A minibinder at the strand edge of a CsgH-like domain

The binder covers an exposed β-strand, rich in serine, asparagine and glycine, and the adjoining sheet face of a CsgH-like domain-containing protein from the Rhizobium/Agrobacterium group.

Target sequence: MIAALPPVHCIIEHHKETGGTMTLVPTIESDGRGEGSYQFEIFSNSSGNTSSNVQGGDFQKDDPGRLALSRSTVSVSPNGWSARLTVYGPNGEKLCVVSVP

Starting binder sequence: MRIKYFSLENLDKDKPAEEITLRPKVTEDRISISIRIGNHRFNGNATKSLKSIKRMKDAVLREIREATGGKFKLTLEIEEN

The binder's fourth strand pairs with the target backbone from Thr50 to Gly56, while its helix lies across target Gln39, Glu41, Phe43 and Val54. All structures and effects described here come from computational prediction, not measurement. Each step alters the current lead, the best design so far.

The first step is p.Asn45His. Binder Asn45, in the pairing strand, makes backbone hydrogen bonds with target Val54 and Gly56 and rests against Gln55. The substitution is predicted to be tolerated, without gain, and the starting design stays. Histidine keeps these contacts, suggesting that they do not require asparagine, although binder Arg30 loses its hydrogen bond to target Gly56.

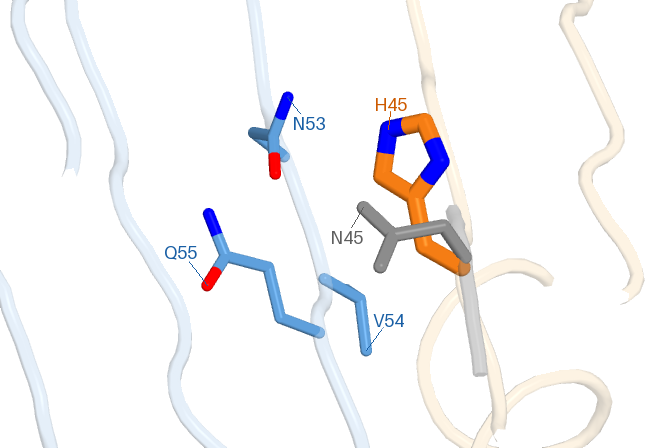
Binder p.Asn45His, with the old side chain gray, the new one orange, and target Asn53, Val54 and Gln55 blue. In every panel, a dashed line is a polar contact in that particular model; a bond that most other predictions lack is treated as absent in the text.

In the same strand, p.Arg41Leu replaces an arginine whose backbone pairs with target Thr50 and Ser52. The variant ranks far better and becomes the current lead. Leucine preserves the pairing and adds contact with target Ser51; a compact nonpolar side chain may suit this uncharged stretch better than a long, charged one.

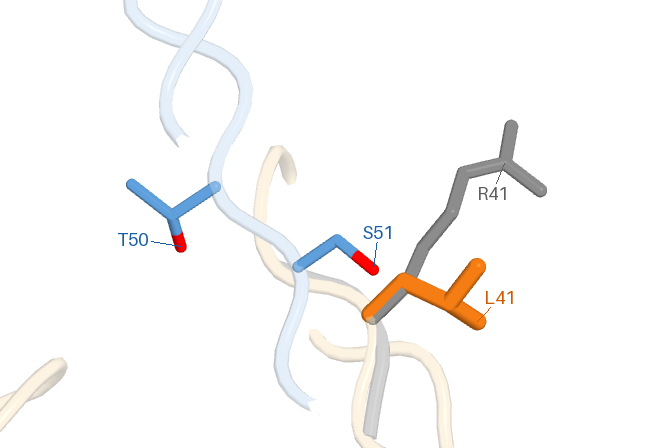
Binder p.Arg41Leu beside target Thr50 and Ser51.

The substitution p.Asn39Thr alters the preceding loop, where the asparagine shares a backbone hydrogen bond with target Thr50. It is predicted to be severely damaging. No reliable bound arrangement emerges, so contacts offer no explanation, but asparagine adopts turn conformations that β-branched threonine disfavors.

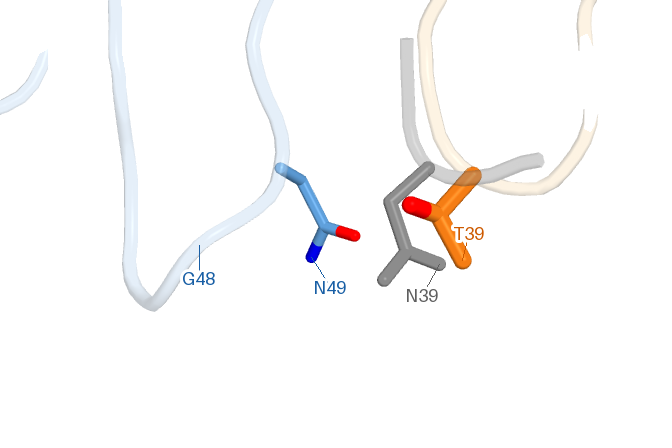
Binder p.Asn39Thr, overlaid on the earlier pose, near target Gly48 and Asn49.

Next, p.Asn39Gln/p.Ala46Leu changes that asparagine together with a strand alanine lying against target Gly56. The pair ranks far worse. Leu46 still meets that glycine, but Gln39 only grazes target Asn49 and Thr50. A need for asparagine in the loop would fit both steps, though the bulkier leucine may share responsibility.

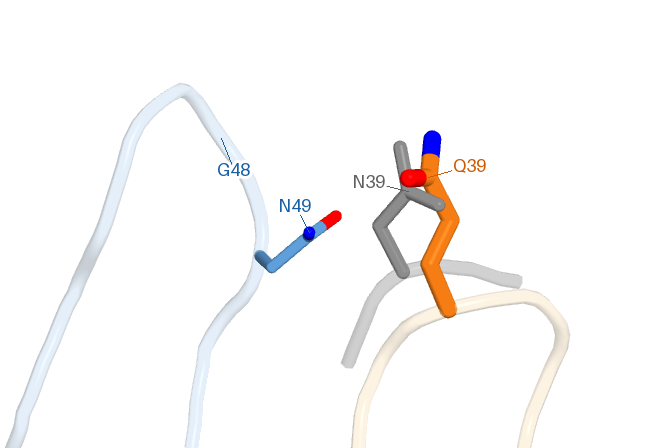
Binder p.Asn39Gln near target Gly48 and Asn49.

In the helix, p.Glu63Pro replaces a glutamate that touches target Phe43 and Ser52 and sits near the like-charged Glu41. The variant underperforms heavily in silico and cannot be placed on the target with confidence. Proline lacks a backbone amide hydrogen and probably disrupts the helix, outweighing any relief of repulsion.

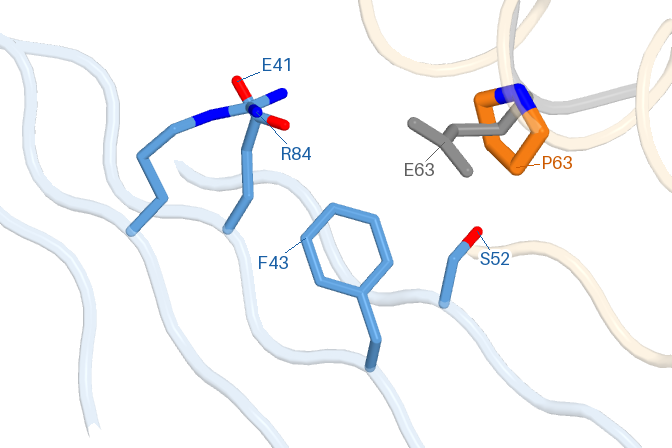
Binder p.Glu63Pro, overlaid on the earlier pose, with target Glu41, Phe43, Ser52 and Arg84.

The step p.Asn43Lys/p.Asn45Thr exchanges two strand asparagines that pair with the target backbone and lean on its Asn53 and Gln55, respectively. It ranks much worse. The pairing survives and Lys43 still meets target Asn53, but Thr45 leaves target Gln55, and binder Arg30 and Ala46 lose touch with target Gly56. These modest shifts do not single out a cause.

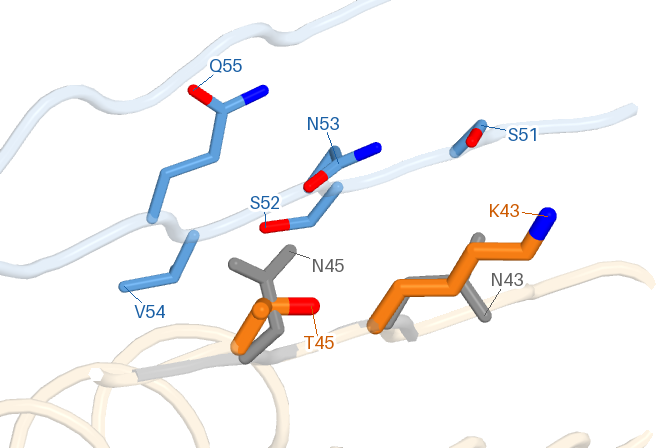
Binder p.Asn43Lys/p.Asn45Thr opposite target Ser51 through Gln55.

With p.Ser49Tyr, a loop serine that just brushes target Asp58 becomes aromatic. The change is predicted to be strongly damaging. The modelled complex is too uncertain to read, although the ring may be too large for this loop.

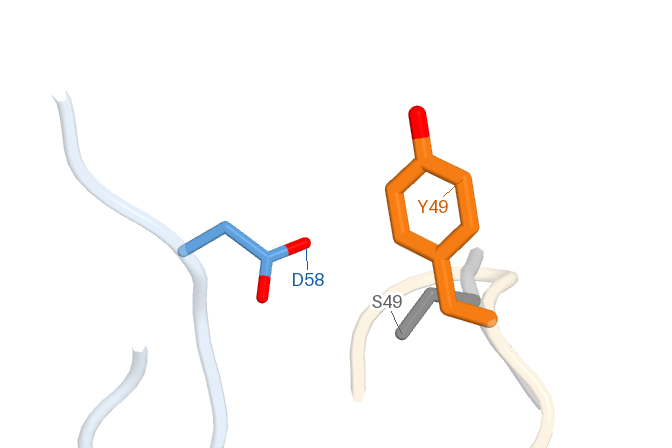
Binder p.Ser49Tyr, overlaid on the earlier pose, beside target Asp58.

The substitution p.Arg55Ala shortens a helix arginine that hydrogen-bonds to target Ser37 and lies along Gln39 and Tyr88. It ranks worse. Alanine scarcely reaches target Gln39, and binder Met56 loses contact with target Val54, which suggests that arginine's reach helps seat the helix.

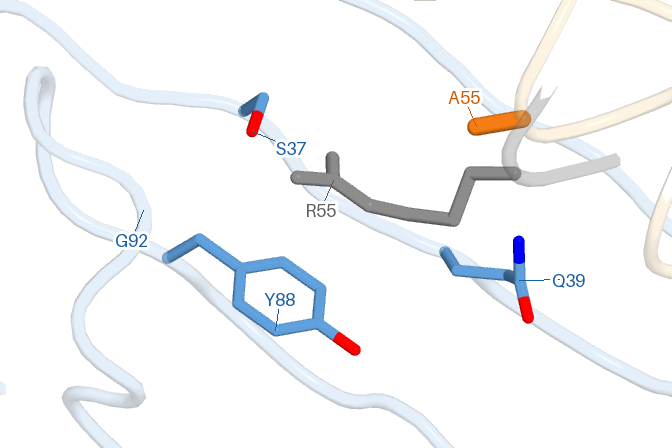
Binder p.Arg55Ala with target Ser37, Gln39 and Tyr88.

At the same position, p.Arg55Ser trades the arginine for a small polar residue. This variant underperforms by a wide margin in silico. Its backbone bonds to target Gln39, and hydrogen bonds appear elsewhere, but these apparently cannot replace the contacts with target Ser37 and Tyr88.

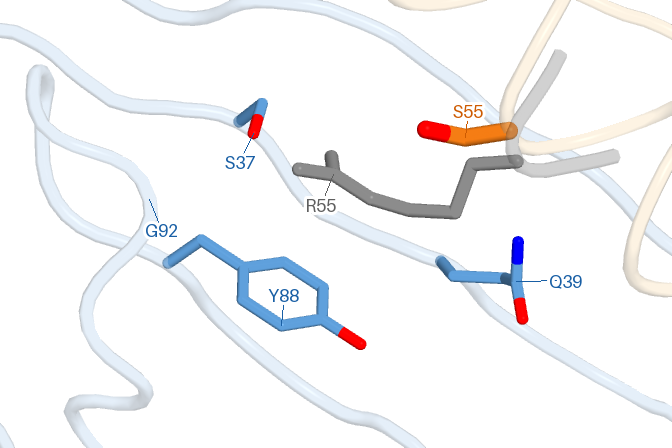
Binder p.Arg55Ser with target Ser37, Gln39 and Tyr88.

The pair p.Thr47His/p.Arg55Val changes that arginine and a strand threonine that pairs with target Gly56 and covers Gly57. It ranks far worse. His47 keeps both contacts and adds a bond to the backbone of target Asp58, while Val55 touches only target Tyr88. Given the single substitutions, losing arginine is a likely contributor.

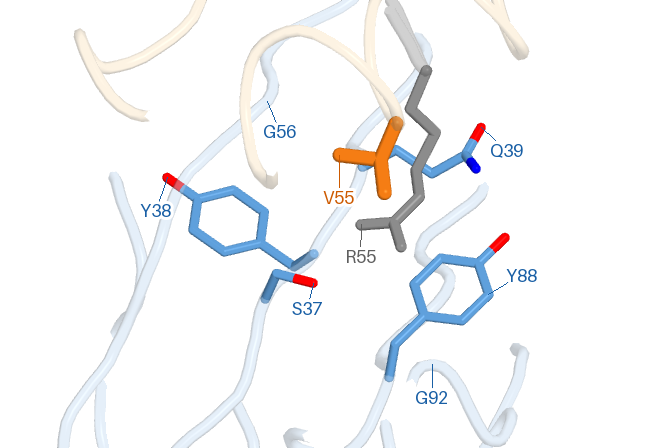
Binder p.Arg55Val with target Ser37, Gln39, Gly56 and Tyr88.

In p.Thr47Ile/p.Arg62Lys, the same threonine changes alongside a helix arginine that forms a salt bridge with target Glu41 near Arg84. The combination is predicted to be highly damaging. Although it conserves β-branching and charge, it yields no dependable complex, and the two effects cannot be separated.

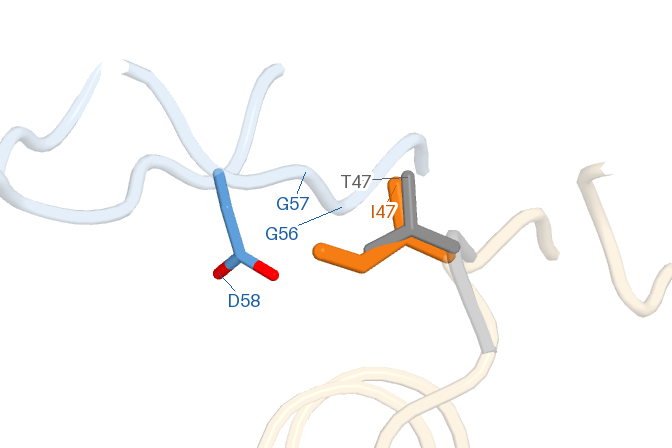
Binder p.Thr47Ile, overlaid on the earlier pose, with target Gly56, Gly57 and Asp58.

The step p.Met56His replaces a helix methionine resting on target Val54. It ranks far worse, and the binder's placement becomes uncertain. A rigid, polar ring is plausibly a poor substitute for a flexible, nonpolar chain against valine.

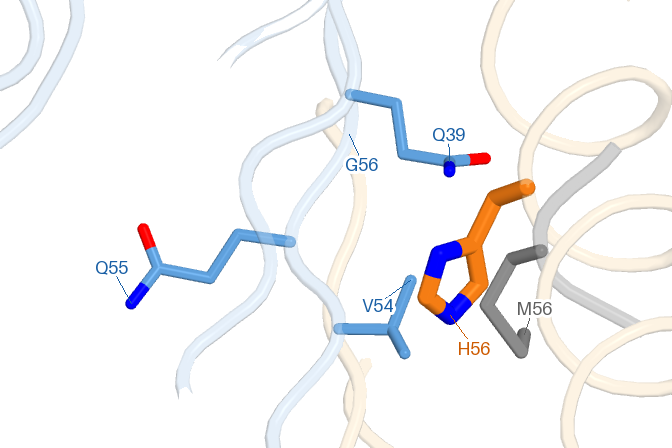
Binder p.Met56His near target Gln39, Val54, Gln55 and Gly56.

Next comes p.Arg30Ile/p.Glu63Lys. Arg30, in the binder's third strand, bonds to the backbone of target Gly56, and Glu63 faces target Glu41, Phe43 and Ser52. The variant ranks about level with the current lead, which is retained. Lys63 forms a salt bridge with target Glu41 but leaves Phe43, and binder Ile30 makes no lasting contact. Gains and losses may cancel.

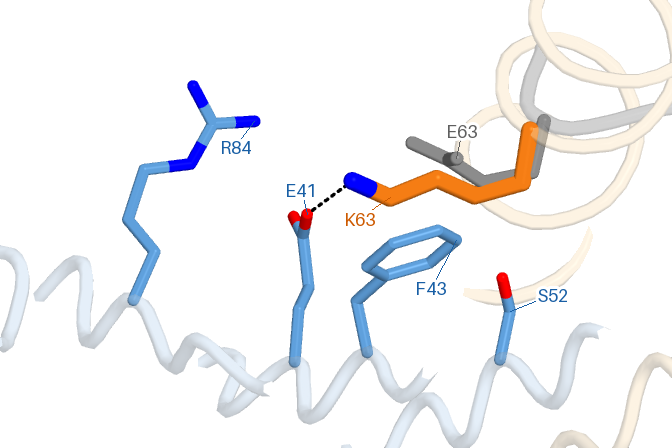
Binder p.Glu63Lys with target Glu41, Phe43, Ser52 and Arg84.

The single substitution p.Glu63His again replaces the acid beside target Glu41. It is predicted to be advantageous and joins Leu41 in the current lead. Histidine hydrogen-bonds to target Glu41 and Ser52 and fits against both, as well as Phe43. It probably turns repulsion into polar pairing while preserving the aromatic contact. The gain comes despite loss of the backbone bond between binder Asn39 and target Thr50.

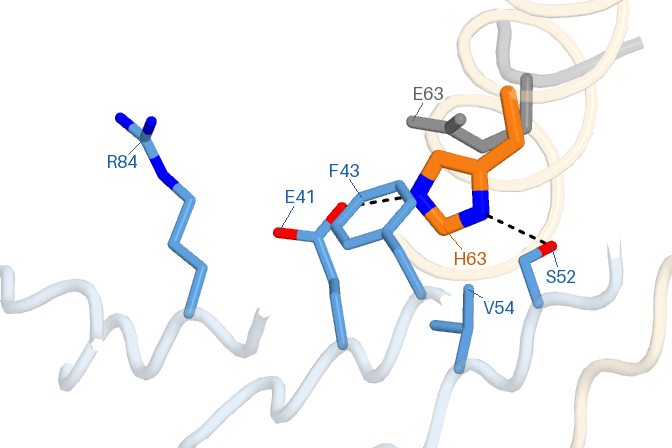
Binder p.Glu63His with target Glu41, Phe43, Ser52 and Val54.

Back in the strand, p.Asn43Met replaces a residue that pairs with target Ser52 and Val54 and touches Asn53. It is predicted to be tolerated, with no clear change, and is not carried forward. Methionine keeps all these contacts, suggesting that this position works largely through its backbone.

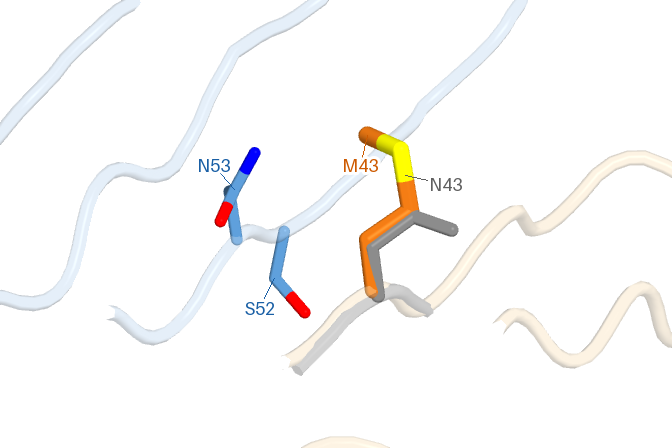
Binder p.Asn43Met beside target Ser52 and Asn53.

The step p.Ser49Asn/p.Ser52Val changes two binder serines: the first, in the loop, has no steady contact in the current lead, and the second, in the helix, only skims target Asp58. The variant outperforms the current lead in silico and replaces it. Binder Asn49 hydrogen-bonds to target Asp58, and binder Val52 settles against target Gly56. Either or both may secure this end of the interface.

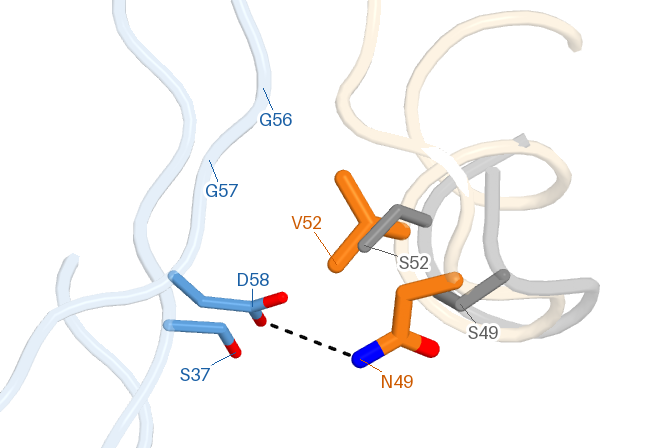
Binder p.Ser49Asn/p.Ser52Val with target Ser37, Gly56, Gly57 and Asp58.

The best design of the series carries p.Arg41Leu/p.Ser49Asn/p.Ser52Val/p.Glu63His. It ranks far better than the start, and its interface is predicted with confidence.

Final binder sequence: MRIKYFSLENLDKDKPAEEITLRPKVTEDRISISIRIGNHLFNGNATKNLKVIKRMKDAVLRHIREATGGKFKLTLEIEEN

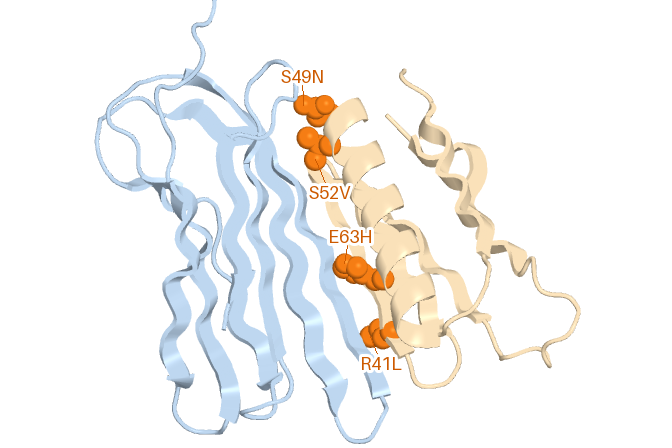
The final complex, with the target pale blue, the binder pale orange and side chains that differ from the start as orange spheres.

Against this target, the predictions favor a strand whose positions 41, 43, 45 and 47 pair with the target backbone from Thr50 to Gly56. Leucine is preferred to arginine at binder position 41, while methionine at 43 and histidine at 45 are each neutral. In the helix, they favor Arg55 reaching target Ser37 and Tyr88, nonpolar Met56, Ala59 and Val60 around target Val54, and Arg62 and His63 engaging target Glu41. At the ends of the site, they favor keeping binder Asn39 and combining binder Asn49 with Val52. They argue against short side chains at binder position 55, histidine at 56, tyrosine at 49, threonine at 39, lysine at 43 combined with threonine at 45, and proline or glutamate at 63.